Side-chain swaps in a nanobody directed at the ribonuclease VapC

The target was the ribonuclease VapC from Actinomycetota: MKVIDASAFIDSVSHGERGPALGLHLEDDLFAPDLLVSEVLAFLRRKLQQGKLTQAEADDLVQRFRRAPIEYLHTWPYAEQIWQWRHTMTAYDATYVALAADLGATLVTSDLRLARAAAGLVPVIAV

The starting binder was a nanobody (VHH): QVKLEESGGGSVQAGGSLRLSCAASGHTLSQLTMGWFRQVPGKEREGVARIVRRSGATWYADSVRDRFTISQDNAKNTVYLQMNSLKLEDTAIYYCTLVVLSPGRPLRLSRVWGQGTQVTVSS

Computed backbone of the complex, before any changes:
């Protein structure tokens, strides 16, 4: 069982050396907080505004994201845990870590800040 | 509490087709991912296909992509595996599996396994 963040999803669908390696880890059962939806869409919007994606490319990535075999879980039960971690990570990062800890899942990320913050709290696959 | 009932296995010649069915029964507040693993004797189980019940999103192992199709009938609480263009290497015991989320704190995920159904492909 894996919890995936936005960086891992984006890198898995991108052409690059990390894409195939991430794809192998993402063949497991995938979980994420609903926050993932906002983070992926915000990332794609920024790339579109920066001219680093065309509208057609961004629309395709949105459809690929919508079809991804990800189970979304509510994270309001973790509000206290997220608050307890406020001094060592952002609330956004703590949301992924809290879900992974509660599920007994491995966190998959290509964000090294999140990977370092989660280390020692949950199993992490950093690519 | 949740039980899986598999059917549709059997013997078929290479190039043939079979359709596996898996019905979930019992009290299931949250059925998450449902799918199929297979096992050749003496080897570990390998994933074949999965469907996320809420979204209908699917995953397939590379070895079966474009030959196998997973689908669901939510009214019957049943998942199907259509297996086309069967090969000798598809011979295995096929296990239905379901991930169930039970209410509570902490959240309780459970993986339920069916008893398995034999698929035999002959030349």
């Amino acid at each position: 069982m894996k919890v995936i963040d936005a960086s891992a999803f984006i890198d898995s669908v991108s052409h690059g050396e990390r894409g195939p390696a991430l794809g192998l880890h993402l063949e497991d059962d995938l979980f994420a907080p609903d926050l993932l939806v906002s983070e992926v869409l915000a990332f794609l919007r920024r790339k579109l505004q920066q001219g680093k994606l065309t509208q057609a490319e961004a629309d395709d990535l949105v459809q690929r994201f919508r079809r991804a075999p990800i189970e979304y879980l509510h994270t309001w039960p973790y509000a206290e845990q997220i608050w307890q971690w406020r001094h060592t990570m952002t609330a956004y990062d703590a949301t992924y870590v809290a879900l992974a800890a509660d599920l007994g899942a491995t966190l998959v990320t290509s964000d090294l800040r999140l990977a370092r913050a989660a280390a020692g709290l949950v199993p992490v696959i950093a690519v | 509490q949740v039980k899986l009932e598999e059917s549709g296995g059997g013997s078929v010649q290479a190039g043939g087709s079979l359709r596996l069915s898996c019905a979930a029964s019992g009290h299931t507040l949250s059925q998450l991912t449902m799918g199929w693993f297979r096992q050749v004797p003496g080897k570990e189980r390998e994933g074949v296909a999965r469907i996320v019940r809420r979204s209908g999103a699917t995953w397939y192992a590379d070895s079966v992509r474009d030959r196998f199709t997973i689908s669901q009938d939510n009214a019957k609480n049943t998942v199907y595996l259509q297996m086309n263009s069967l090969k000798l290497e598809d011979t295995a015991i096929y296990y239905c599996t379901l991930v169930v989320l039970s209410p509570g704190r902490p959240l309780r995920l459970s993986r339920v396994w069916g008893q398995g159904t034999q698929v035999t492909v002959s030349s």

The site comprised three neighbouring regions of the target: an acidic loop (E27–D29), a stretch running from a helix into a strand (R66–L73), and a patch where hydrophobic M1, F31 and L103 adjoined Y78 and D102. The nanobody met the first two mainly with CDR2 and the third with CDR3. Residues are numbered sequentially along each chain, without an antibody scheme. All structures and outcomes were computed predictions, and none was tested experimentally. Each step altered the best design so far, called the template, and was compared with it.

The first step, L107→R + S110→G in CDR3, was predicted to be beneficial. Leucine had rested against target D102, bonding to it only through the backbone. Arginine added a salt bridge with D102 and a hydrogen bond to target Y78, while G110 merely grazed target M1. Pairing a positive charge with the acid probably helped, although the swaps were not separated. Both entered the template.

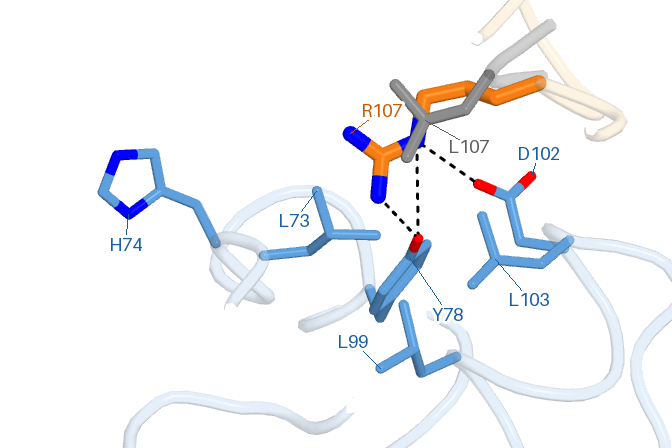
L107→R near target Y78, D102 and L103, with the old side chain gray, the new one orange and target residues blue. Here and below, any dashes link polar atoms that lie close in one sampled model; some don't hold up in repeat predictions, and the text doesn't count them.

Step two, R50→K + A57→N in CDR2, was expected to give a stronger binder and was also carried forward. K50 gave up arginine's salt bridge with target D29 but hydrogen-bonded to the target backbone at L26 and E27 as well as D28. N57 exchanged alanine's contact with target P69 for hydrogen bonds to the backbone of target R66 and A68. Both new side chains seemed well suited to exposed carbonyl oxygens.

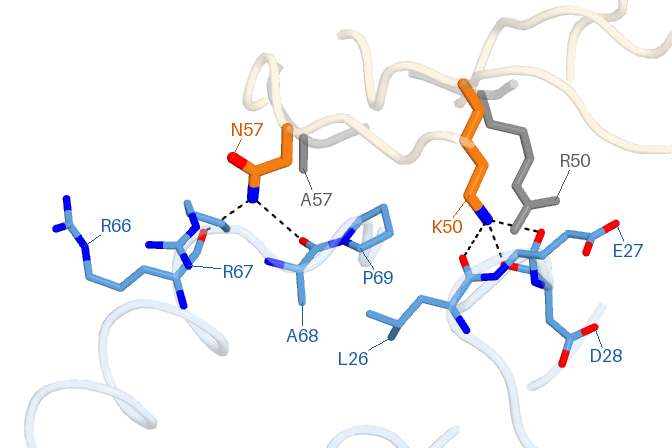
R50→K + A57→N beside target L26–D28 and R66–P69.

In step three, L32→T + R105→Y was predicted to be deleterious. In CDR1, T32 still touched target E71, but its neighbour T33 stopped hydrogen-bonding to that residue. In CDR3, Y105 stayed against target P77 and Y78 without arginine's bond to the P77 backbone or its salt bridge with target D102. Packing alone apparently did not replace these polar contacts.

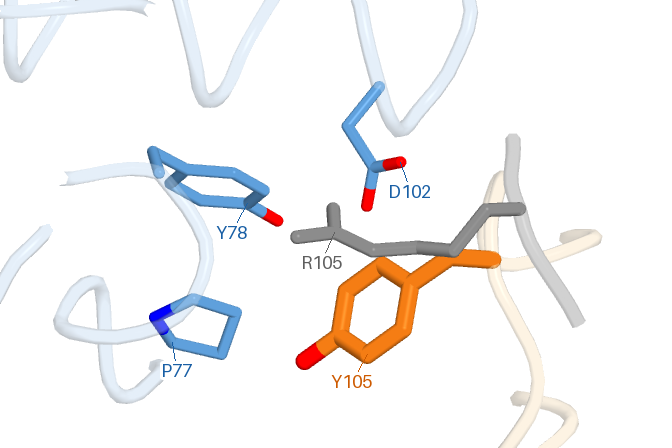
R105→Y with target P77, Y78 and D102.

Step four, L32→I + L109→I, was expected to yield a much weaker binder. I109 in CDR3 still lay against target M1, F31 and L103 but lost the backbone hydrogen bond with L103. I32 reached target F31, while binder T33 again lost its bonds to target E71. Isoleucine branches closer to the main chain than leucine, which may have disturbed either loop.

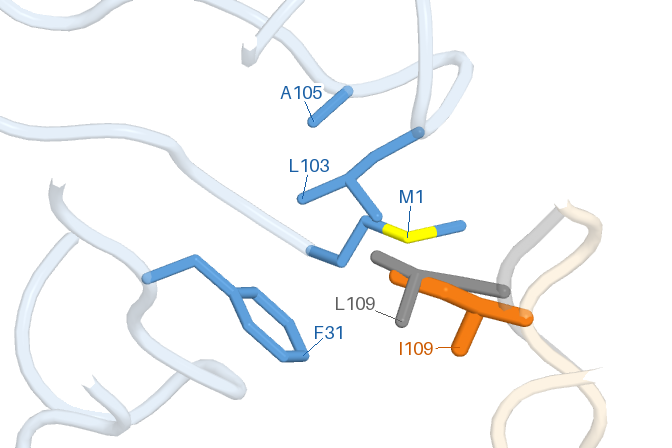
L109→I among target M1, F31, L103 and A105.

R53→I + R105→Y, the fifth step, was predicted to be deleterious. R53 in CDR2 had only brushed target E71, and isoleucine found no lasting partner. Y105 kept contact with target Y78 but lost P77 and the D102 salt bridge. This second setback involving Y105 suggested a preference for arginine, though neither step isolated the swap.

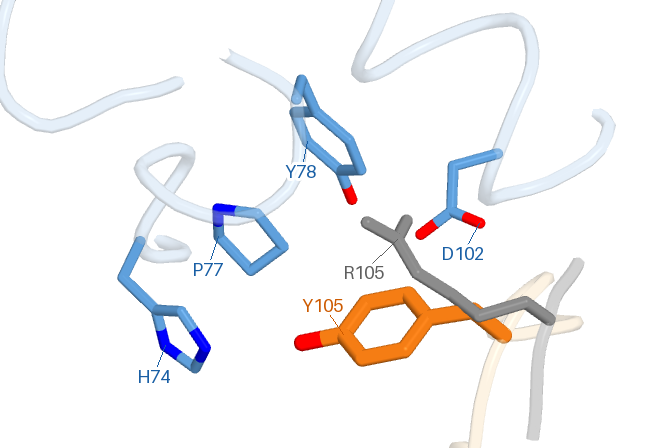
R105→Y beside target H74, P77, Y78 and D102.

Step six combined N57→Y + R108→Y and was predicted to be strongly deleterious. The variant could not be placed reliably on the target, so its contacts were unknown. In the template, N57 had hydrogen-bonded to the target backbone at R66 and A68, and R108 in CDR3 at A101. Bulky rings may have been unable to reproduce those bonds.

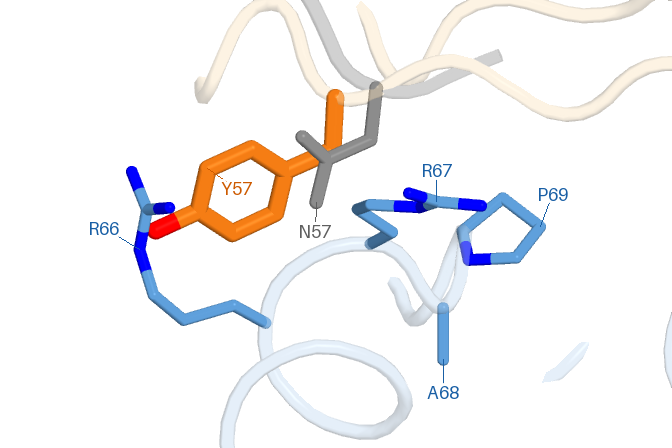
N57→Y with target R66–P69.

With L32→F + R107→Y, step seven was expected to produce a weaker binder. F32 added contact with target F31, but Y107 only skimmed target D102–G104, losing arginine's salt bridge and its hydrogen bond to target Y78. A neutral ring seemed a poor substitute for a charge beside this acid.

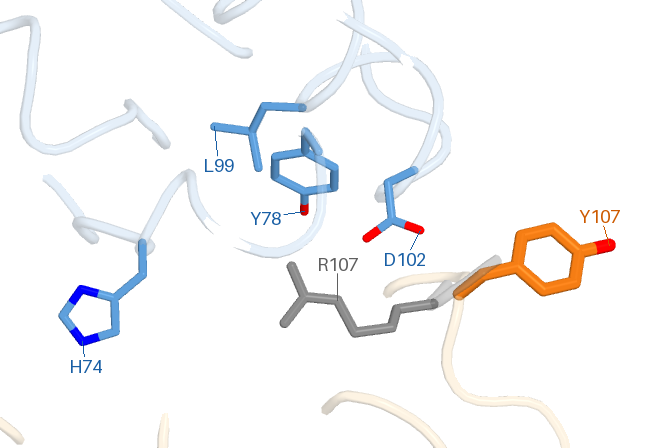
R107→Y near target H74, Y78, L99 and D102.

The eighth step, P106→G + L109→H in CDR3, was predicted to be deleterious. Glycine kept little of proline's contact with target D102. H109 touched only target M1, having lost F31 and L103. The more polar histidine probably suited this hydrophobic patch less well, and removing proline may also have loosened the loop.

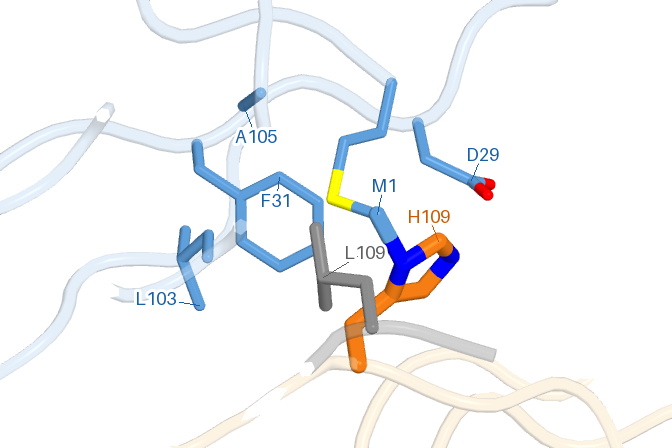
L109→H with target M1, D29, F31 and L103.

Step nine made L32→M + W59→Y, and a weaker binder was expected. M32 scarcely reached target E71. In CDR2, Y59 lost tryptophan's contact with target E27 and engaged target L24 and H25, while binder K50 lost its bonds to the target backbone at L26 and E27. The new contacts may have come at the expense of the hold on the acidic loop.

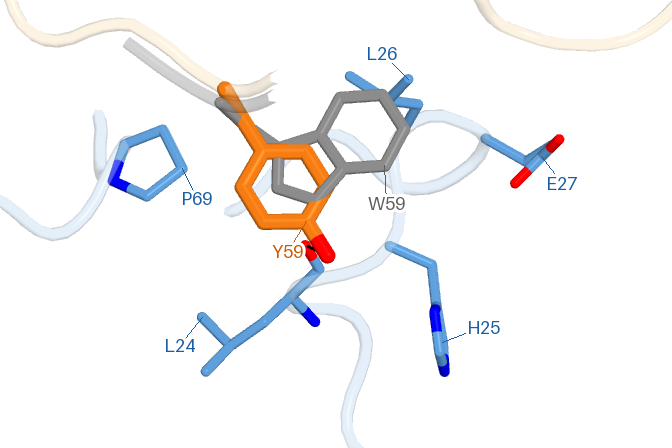
W59→Y beside target L24–E27 and P69.

Step ten, T28→G + S102→G, was predicted to be beneficial, and the variant became the template. Neither binder position, in CDR1 and CDR3 respectively, made a persistent target contact before or after. Binder R108 traded its bond to target A101 for a backbone bond with target D102. Glycine might have let the loops settle differently, but the contacts did not clearly explain the gain.

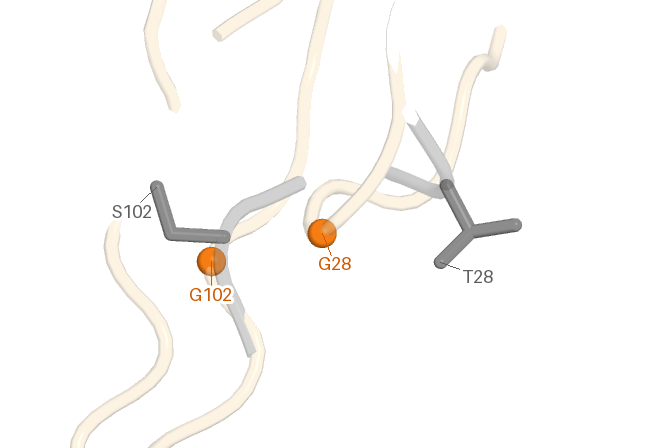
T28→G + S102→G, with no target residue near enough to be drawn.

In step eleven, R107→H + L109→Y was predicted to be deleterious. The shorter, largely neutral H107 lost the salt bridge with target D102 and the bond to target Y78. Y109 retained target M1 and F31 and hydrogen-bonded to target D29, but no longer held target L103. Either loss could have accounted for the result.

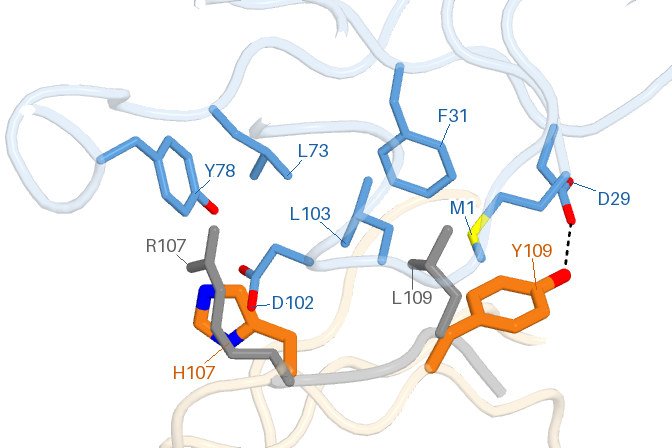
R107→H + L109→Y among target M1, D29, F31, Y78, D102 and L103.

The twelfth step, K50→H + L101→W, was expected to give a far weaker binder, and no dependable arrangement of the complex emerged. K50 had bonded to the target backbone at L26–D28, and L101 in CDR3 had leaned on target L103. Histidine may have lacked the reach, or tryptophan may have been too large.

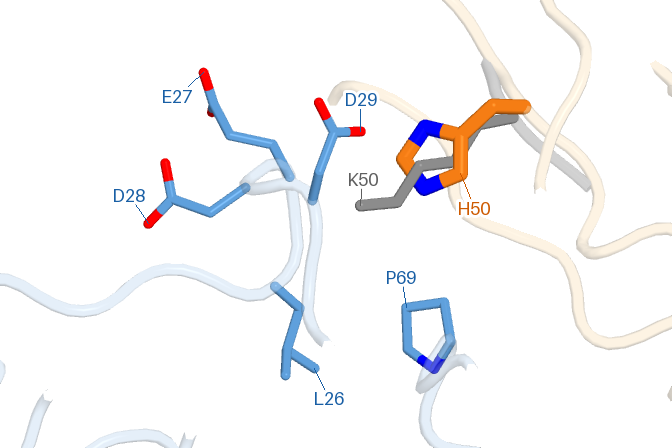
K50→H, overlaid on the earlier design's pose, near target L26–D29 and P69.

Step thirteen, K50→R + R107→L, restored two starting residues and was predicted to be deleterious. R50 regained its salt bridge with target D29 but lost the bonds to the backbone of target L26 and E27, and binder D62 came close to the like-charged E27. L107 kept only a backbone bond to target D102. This agreed with the first two steps without showing which reversal mattered more.

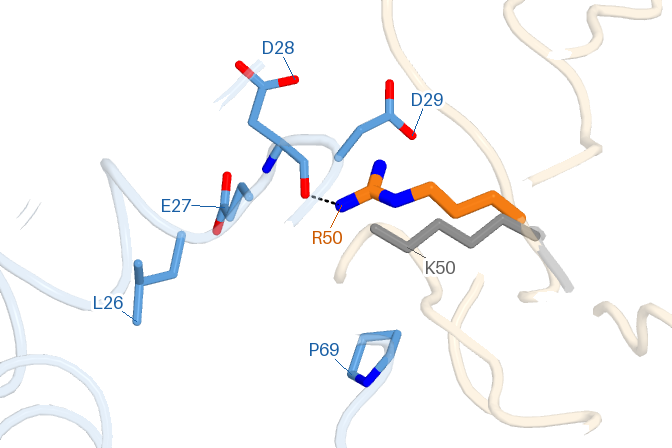
K50→R with target L26–D29 and P69.

T33→I + V99→L, in step fourteen, was predicted to be strongly deleterious. T33 in CDR1 had by then only grazed target E71, whereas I33 pressed against target D29 and F31. L99 in CDR3 kept valine's contacts with target M1 and F31 and also reached D29, while binder L101 lost target L103. Crowding a carboxylate with hydrocarbon may have been costly, though the contacts did not readily explain so large a decline.

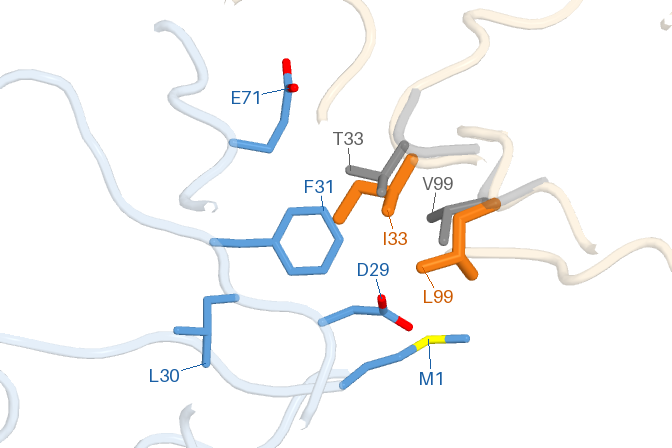
T33→I + V99→L near target M1, D29, F31 and E71.

Step fifteen, T58→V + R107→W, was expected to make a much weaker binder, whose position on the target remained uncertain. T58 in CDR2 had lightly touched target R67 and P69, whereas R107 had bonded to target Y78 and D102. Losing arginine was the likelier cause, given the other swaps at 107, but valine could not be excluded.

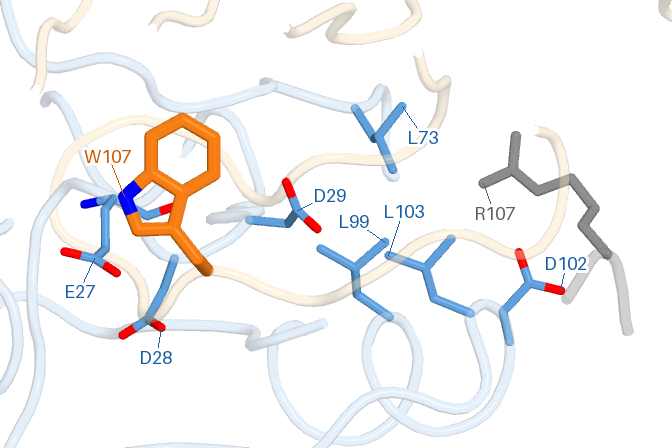
R107→W, overlaid on the earlier design's pose, with target E27–D29, L73, L99, D102 and L103.

In step sixteen, V52→A + R111→N was predicted to be strongly deleterious, and the variant had no well-defined pose. V52 in CDR2 had nestled against target P69–E71, and R111 in CDR3 had formed a salt bridge with target D29. The smaller, uncharged replacements presumably sacrificed both packing and charge pairing.

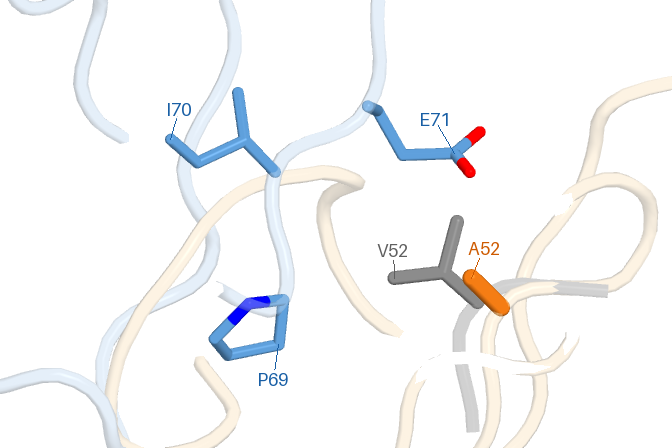
V52→A, overlaid on the earlier design's pose, beside target P69, I70 and E71.

The best design overall came from step ten and carried T28→G + R50→K + A57→N + S102→G + L107→R + S110→G. It was expected to be a much stronger binder than the starting nanobody, although its interface was predicted with only moderate confidence.

Its sequence was: QVKLEESGGGSVQAGGSLRLSCAASGHGLSQLTMGWFRQVPGKEREGVAKIVRRSGNTWYADSVRDRFTISQDNAKNTVYLQMNSLKLEDTAIYYCTLVVLGPGRPRRLGRVWGQGTQVTVSS

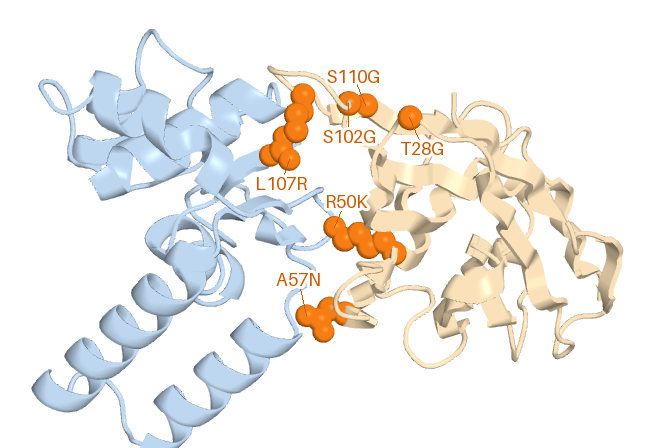
The whole final complex, with the target pale blue, the binder pale orange and side chains that differ from the start as orange spheres.

Because swaps came in pairs, the preferences of individual positions remained inferences. In CDR2, the predictions favored hydrogen-bond donors able to reach the target backbone, K50 and N57, with V52 and W59 packed around target P69. In CDR3, they favored a long, positive side chain at 107 for target D102 and Y78, leucine at 109 for target M1, F31 and L103, and arginine at 111 opposite target D29. They also favored retaining binder L32, V99, L101, R105 and R108, with glycines at 28, 102 and 110. They disfavored aromatic replacements for the polar anchors, β-branched or polar residues at 109, and added hydrophobic bulk beside target D29, even where it created new contacts.